The target was a lipocalin/cytosolic fatty-acid binding domain-containing protein from Eucarida.

Target sequence: MMFYLVMSTLALLSSGHAMAYGGRHLSIGECPNITEKYDFEPIQYTGRWFELQRYPVYYERNEDCVNAVYTDLGNGYIEVYNWARVISGGYSNITGKAHLIAPGVLLVEFEGYPAGEYHVLDTDYEQFSCVYNFVQQGEVRVQDAWILSRTMVMQENTFSHAMQVFVDNGIDISIFDATYQGDDCPYPS

Starting binder: MKRYLLAPPKSPSMSEEQYEKSLKEFEKRLYELVLEKKKENGGKEYVFVSDEDFKELYKDLFGE

The predicted pose of the binder on its target:
């Protein structure tokens, strides 16, 4: 079994695979009643997004400066480029594709990984996005959640709104882990 | 399309029947572990299941 460094938040959306020093947050029962952004428009969603908050996937965080760049491919697909600085040195990246499979739901694919559902709960396209993923195994489910931002620092009222979106959808915000972003991050051009 | 999101994929040497039996046992082990962890964390809805926990859950079920 190969240990995968987290290539970025989006590279591991649907895998559910356990990694060294990591794990997943699980619950029992039915998934929360979530409401995706029904009128979600992928073209408006393109460009760079910084990860500000995420559900932890690892016991010890090994990546920061995490960001994604989404590019319209013109055929109903979006190119997904995920990038992260590896805190122990270097960086990781991966390129994949996404397309709509339902209102507010993208299917994200990376070669060599299971496809994952990317549920956009809310976004204004210009500041924030609230992203959620869940999968079911028997009576147990796994969940991932992200707060994404167009800027490295989010205004307090926008951040409060983003947190409230998760609360309104029955998603636990107490386990969010912050991701470092800053001027010293060597973001790709 | 994939329903085995937390379990390893079927190995080529494993029959479909063997794989289904292993999945059912894995799901039982997983459910029991999650219940135990909920008792330990005061009944919070979500519990953290570590890589080490997953290794134990898979033990003797999926080959390797």
């Amino acid at each position: 079994m190969m240990f995968y460094l987290v290539m970025s938040t989006l590279a591991l959306l649907s895998s559910g695979h356990a990694m060294a020093y990591g794990g997943r947050h699980l619950s029992i029962g039915e998934c929360p009643n979530i409401t995706e952004k029904y009128d979600f428009e992928p073209i408006q969603y393109t460009g760079r997004w910084f990860e500000l908050q995420r559900y932890p996937v690892y016991y010890e965080r090994n990546e920061d400066c995490v960001n994604a760049v989404y590019t319209d491919l013109g055929n109903g697909y979006i190119e997904v480029y995920n990038w992260a600085r590896v805190i122990s040195g270097g960086y990781s990246n991966i390129t994949g594709k996404a397309h709509l499979i339902a209102p507010g739901v993208l299917l994200v694919e990376f070669e060599g990984y299971p496809a994952g559902e990317y549920h956009v709960l809310d976004t204004d396209y210009e500041q924030f996005s609230c992203v959620y993923n869940f999968v079911q195994q028997g009576e147990v489910r796994v969940q991932d959640a992200w707060i994404l931002s167009r800027t490295m620092v989010m205004q307090e009222n926008t951040f409060s709104h983003a947190m409230q979106v998760f609360v309104d959808n029955g998603i636990d915000i107490s386990i969010f882990d912050a991701t470092y972003q800053g001027d010293d991050c060597p973001y790709p051009s | 399309m994939k329903r085995y999101l937390l379990a390893p994929p079927k190995s080529p040497s494993m029959s479909e029947e063997q794989y289904e039996k292993s999945l059912k046992e894995f799901e039982k082990r997983l459910y029991e572990l999650v219940l135990e962890k909920k008792k330990e964390n005061g009944g919070k809805e979500y519990v953290f299941v570590s890589d080490e926990d997953f290794k134990e859950l898979y033990k003797d079920l999926f080959g390797e």

Every structure and effect described here was computed, and none was measured.

## Variant 1

Mutating the binder's leucine 5 to phenylalanine, phenylalanine 26 to tyrosine and glutamate 27 to tryptophan was strongly disfavored relative to the starting design, the first reference. The binder shifted, and its loop residue 5 left the target's Val135 for Pro114. In the first helix, Tyr26 lost contact with the target's Gln137, while Trp27 touched it without glutamate's hydrogen bond. Weaker engagement of that glutamine may have contributed.

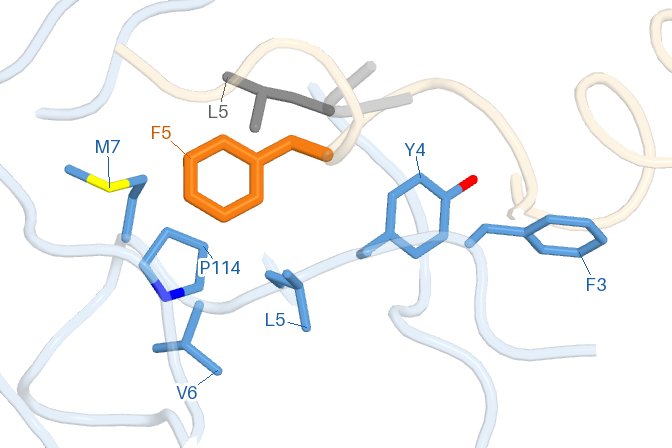
Leucine 5 to phenylalanine (old side chain gray, new orange), with the old binder overlaid on the new pose and target residues, including Pro114, in blue. These views use one predicted model apiece and draw its polar contacts as dashes; the description keeps to bonds found in a majority of the models.

## Variant 2

Changing glutamate 27 to alanine, leucine 30 to isoleucine and glutamate 45 to tryptophan was predicted to weaken binding greatly. The binder could not be placed reliably. The mutations removed the carboxylates that had hydrogen-bonded to the target's Gln137 and formed a salt bridge with its Arg141, but their separate effects were unknown.

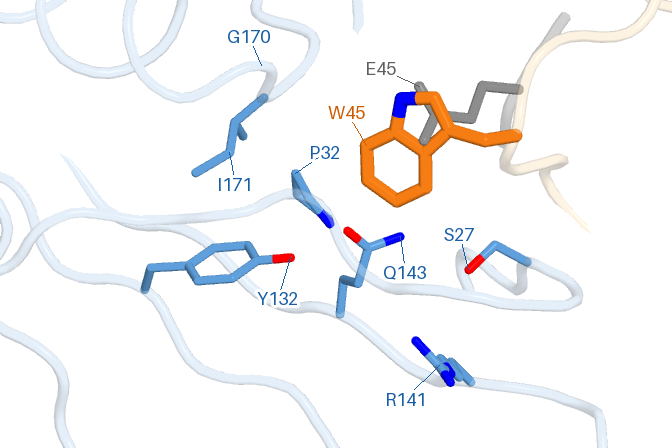
Glutamate 45 to tryptophan, with the target's Arg141 and Gln143.

## Variant 3

Glutamate 27 to tyrosine with valine 34 to isoleucine was expected to hurt badly. Ile34 kept valine's hydrophobic partners, the target's Leu26, Ile28 and Val140. Tyr27, however, only grazed the target's Gln137, and the binder's Leu6, Phe26 and Leu30 lost it as the pose moved. This suggested that Glu27 helped seat the helix.

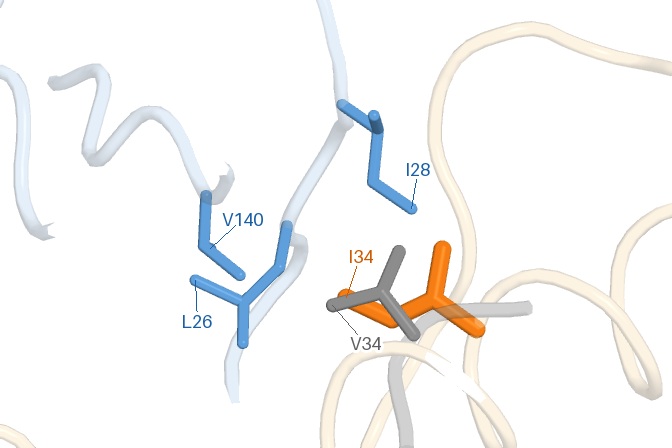
Valine 34 to isoleucine, with the target's Leu26, Ile28 and Val140.

## Variant 4

The calculation strongly disfavored valine 34 to glutamine plus phenylalanine 54 to isoleucine. Gln34 brought a polar amide against the target's Leu26 and Ile28 and lost Val140. In the second helix, residue 54 left the target's Leu26 for Tyr21. Both mutations plausibly left this hydrophobic patch less well covered.

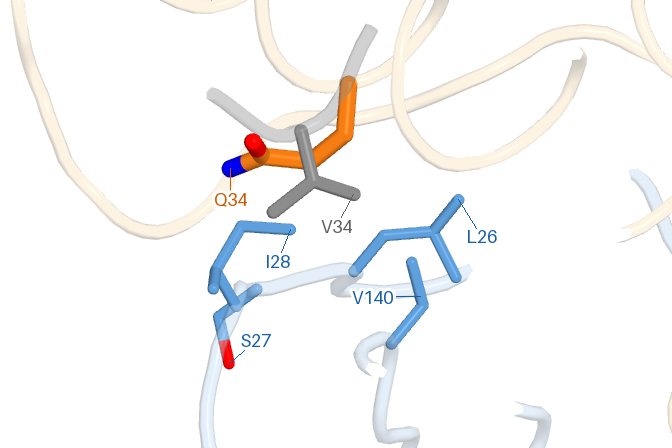
Valine 34 to glutamine, with the target's Leu26, Ser27, Ile28 and Val140.

## Variant 5

With tyrosine 31 changed to isoleucine and valine 49 to alanine, the binder was predicted to bind far more weakly, and its placement was uncertain. Tyr31 had rested against the target's Ile28, Glu139 and Val140. Val49, in the binder's strand, had paired with the backbone of the target's Arg24 and touched Leu26. Alanine offers less hydrophobic surface and favors strands less, which may have mattered.

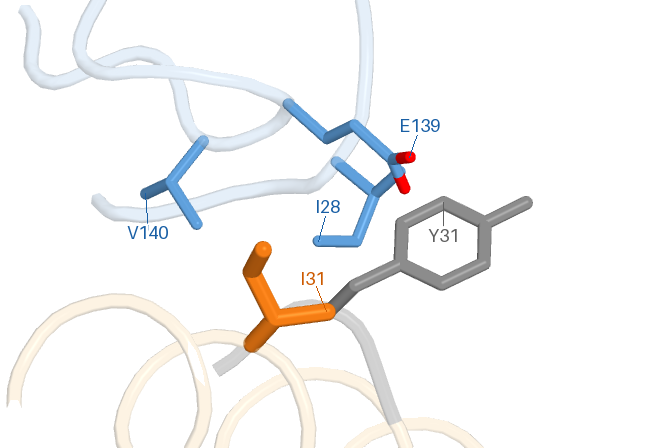
Tyrosine 31 to isoleucine, with the target's Ile28, Glu139 and Val140.

## Variant 6

Phenylalanine 26 to tyrosine and leucine 30 to asparagine were together strongly disfavored. No dependable complex emerged. In the reference, both helix residues touched the target's Gln137, and Leu30 also covered its Leu26 and Val140, a surface probably ill suited to a short polar side chain.

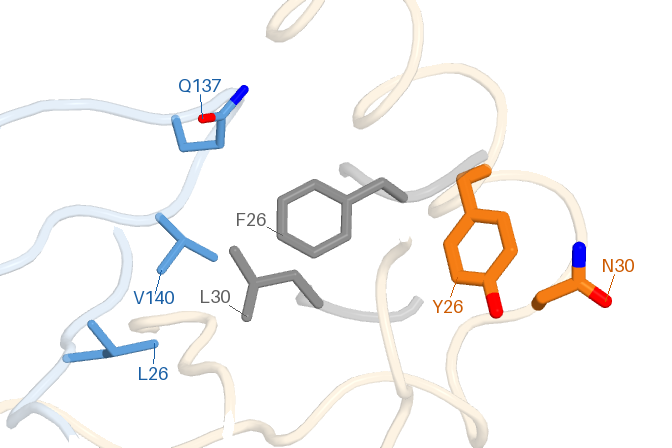
Phenylalanine 26 to tyrosine and leucine 30 to asparagine, overlaid on the reference pose with the target's Leu26, Gln137 and Val140.

## Variant 7

Leucine 30 to arginine, combined with aspartate 51 to methionine, was expected to hurt severely. The pose was again uncertain. Arginine would bring a charge to Leu30's largely hydrophobic site, while methionine could not reproduce Asp51's side-chain hydrogen bond to the backbone of the target's Gly22.

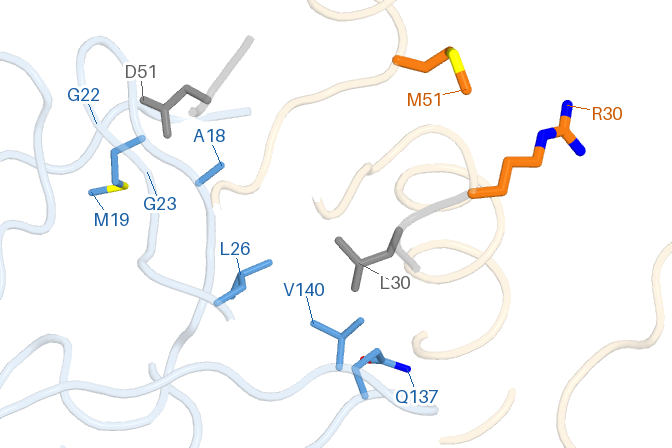
Leucine 30 to arginine and aspartate 51 to methionine, overlaid on the reference pose with the target's Gly22, Leu26 and Val140.

## Variant 8

Arginine 3 to lysine, leucine 5 to glutamate and phenylalanine 48 to leucine left predicted binding about the same, and the reference was retained. In the binder's strand, Phe48 had spanned the target's Gly22 to His25 and Tyr58, whereas Leu48 met His25 and Tyr59. Lys3 made no lasting contact. The binder shifted and lost some strand pairing, but its Glu5 backbone bonded to the target's Tyr21 and its Tyr4 reached Leu107 and Glu117, perhaps compensating.

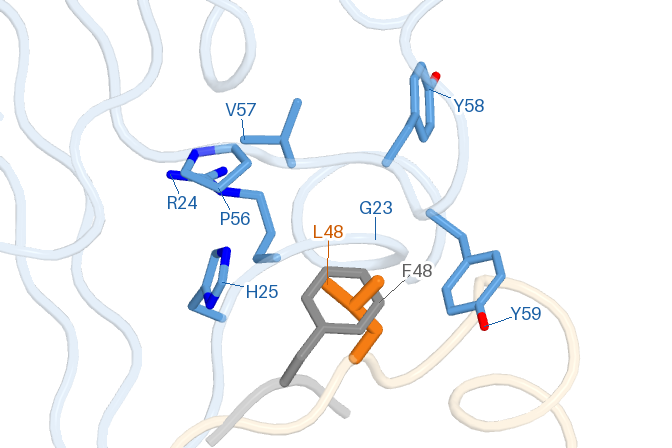
Phenylalanine 48 to leucine, with the target's His25, Tyr58 and Tyr59.

## Variant 9

A variant carrying leucine 30 to tyrosine, glutamate 45 to glutamine and phenylalanine 48 to lysine was predicted to bind much more weakly. Its position was unresolved. Possible causes included crowding at residue 30, the missing charge opposite the target's Arg141, and a lysine near its Arg24.

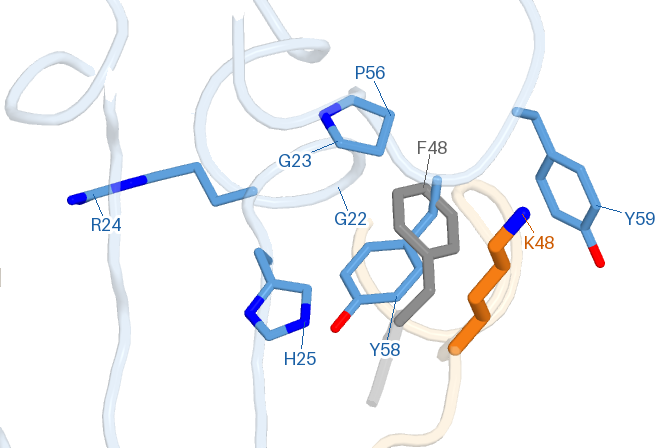
Phenylalanine 48 to lysine, with the target's Arg24, His25 and Tyr58.

## Variant 10

The calculation favored leucine 5 to serine with glutamate 64 to valine, and this variant became the reference. Ser5 traded leucine's contact with the target's Val135 for a hydrogen bond to Gln137. As the pose adjusted, the binder's Tyr4 settled against the target's Leu107, Ala115 and Gly116. Residue 64 had no persistent contact before or after, making serine the likelier contributor, though it was not tested alone.

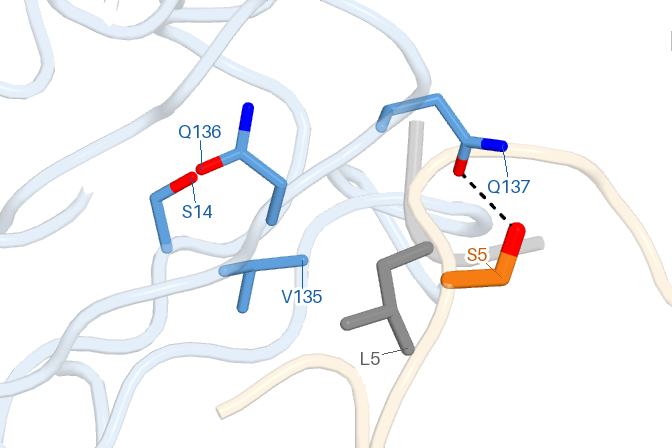
Leucine 5 to serine, with the target's Val135, Gln136 and Gln137.

## Variant 11

Proline 8 to leucine, glutamate 52 to valine and phenylalanine 54 to leucine were expected to hurt relative to the new reference. Residues 8 and 52 stayed off the interface. Leu54 lost phenylalanine's contact with the target's Leu26, possibly for lack of reach. The binder's Leu6 also left the target's Val135 and Gln137, perhaps because removing proline loosened the loop.

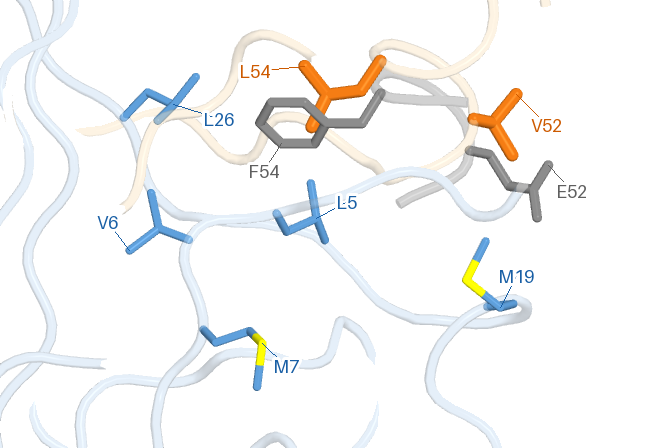
Phenylalanine 54 to leucine and glutamate 52 to valine, with the target's Met19 and Leu26.

## Variant 12

Predicted binding fell sharply with leucine 30 to glutamine, lysine 38 to isoleucine and phenylalanine 48 to leucine. Gln30 kept the target's Val140 but lost Leu26, and helix residue 38 still only brushed Ile28. Leu48 slid from the target's Gly22 to Arg24 stretch toward Pro56 and Val57. Since Leu48 had been tolerated in variant 8, albeit in another background, the polar Gln30 was the stronger suspect.

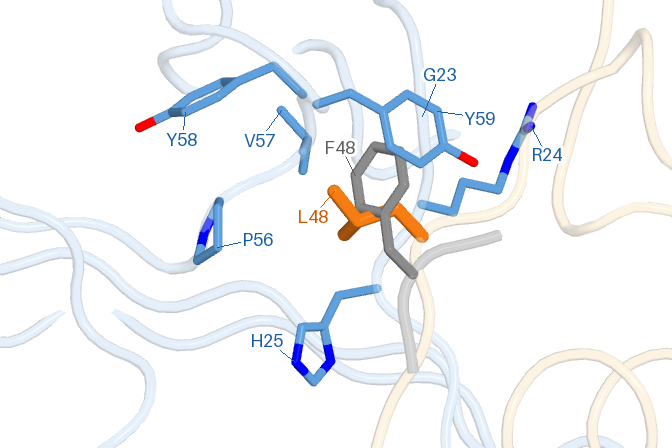
Phenylalanine 48 to leucine, with the target's His25 and Pro56 to Tyr59.

## Variant 13

Leucine 30 to phenylalanine plus lysine 38 to phenylalanine was disfavored. Phe30 kept the target's Leu26 and Val140 and added Gln137, while Phe38 lay against its Ser27 and Ile28. The binder shifted, however, and its Glu27 lost the hydrogen bond to Gln137. The larger rings may have gained contact at the expense of the helix's fit.

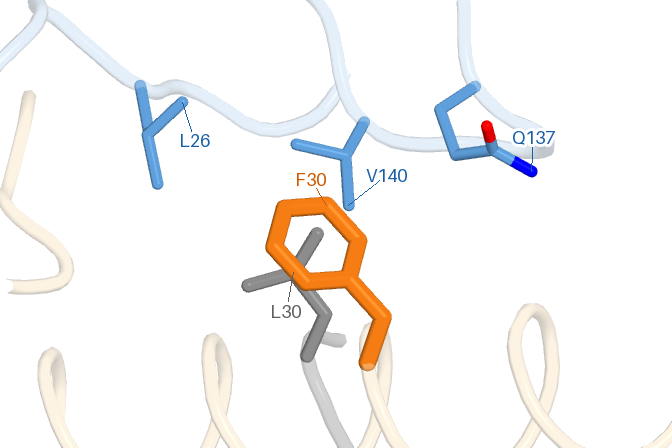
Leucine 30 to phenylalanine, with the target's Leu26, Gln137 and Val140.

## Variant 14

With leucine 23 changed to tyrosine, tyrosine 31 to lysine and tyrosine 46 to asparagine, the binder was predicted to bind more tightly and became the reference. In the first helix, Tyr23 hydrogen-bonded to the target's Gln137, which leucine had only skimmed. Lys31 stayed against the target's Ile28 and formed a salt bridge with Glu139. Just before the strand, Asn46 bonded to the target's Gln143 and Asp172 and touched Ile175, where tyrosine had leaned on Ser27 and Asp172. These polar matches apparently outweighed losing the salt bridge from the binder's Glu45 to Arg141, although none was isolated.

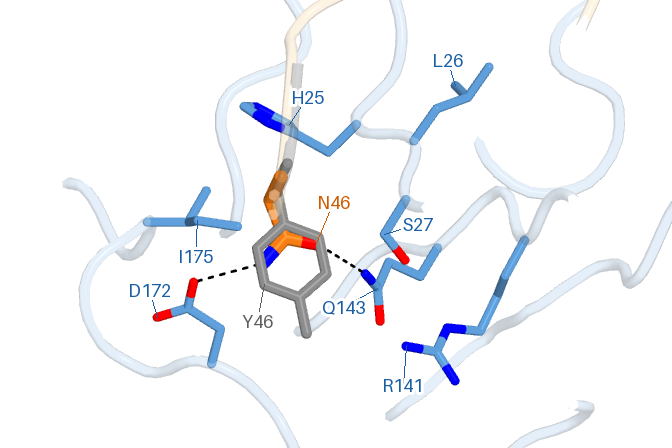
Tyrosine 46 to asparagine, with the target's Gln143, Asp172 and Ile175.

## Variant 15

Asparagine 46 to glutamine, valine 47 to tyrosine and serine 50 to glycine were strongly disfavored by the calculation. The longer Gln46 lost the hydrogen bonds to the target's Gln143 and Asp172. Tyr47 kept its backbone pairing with the target's Leu26 but lost valine's side-chain contact, and Gly50 no longer reached Tyr59. The strand and adjoining loop seemed to need closely fitted side chains.

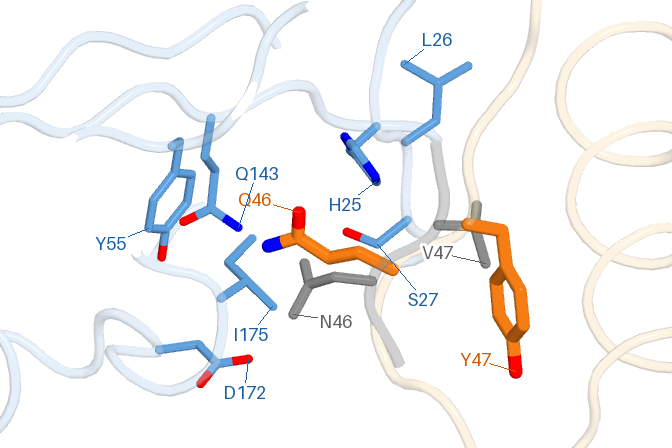
Asparagine 46 to glutamine and valine 47 to tyrosine, with the target's Leu26, Gln143 and Asp172.

## Variant 16

Leucine 6 to serine with valine 47 to methionine was predicted to bind far more weakly. Ser6 added a hydrogen bond to the target's Gln137 but gave up leucine's contacts with Val135 and Val142. Met47 retained the backbone pairing with the target's Leu26 without nestling against it. The extra hydrogen bond apparently could not replace the hydrophobic contacts.

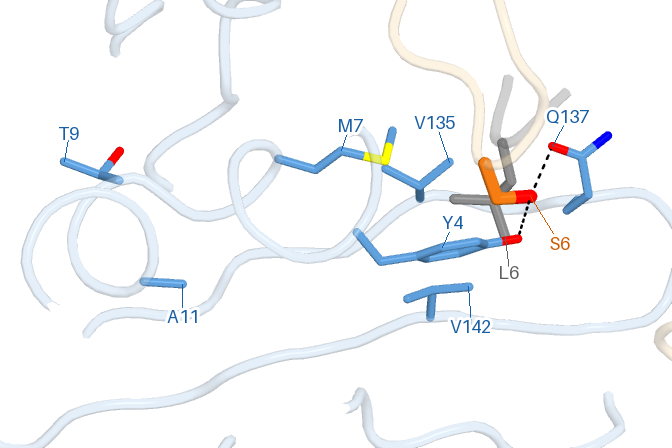
Leucine 6 to serine, with the target's Val135, Gln137 and Val142.

## What the predictions favored

Variant 14 was the best design, with a confidently modelled interface and much tighter predicted binding than the start. It carried Ser5, Tyr23, Lys31, Asn46 and Val64.

Final binder: MKRYSLAPPKSPSMSEEQYEKSYKEFEKRLKELVLEKKKENGGKENVFVSDEDFKELYKDLFGV

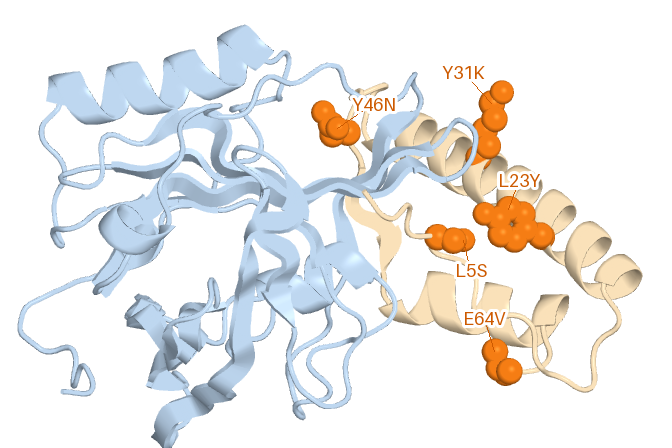
The final complex, with the target pale blue, the binder pale orange and the mutated side chains as orange spheres.

The predictions favored a binder strand paired with the target's Arg24 to Leu26, with valines at 47 and 49 and Phe48 reaching Tyr58 and Tyr59. The binder's Leu30, Val34, Val47, Val49 and Phe54 covered the hydrophobic patch around the target's Leu26, Ile28 and Val140, while its Leu6 covered Val135 and Val142.

Around these contacts, the calculation favored matched polar groups on the binder: Ser5, Tyr23 and Glu27 for the target's Gln137, Lys31 for Glu139, and the short amide of Asn46 for Gln143 and Asp172.

Changes to avoid, according to the predictions, included polar residues at binder positions 6, 30 and 34, aromatic rings at 30, longer side chains at 47, smaller ones at 54, and any tested replacement of Glu27. Because mutations always came in combination, each of these preferences remained an inference.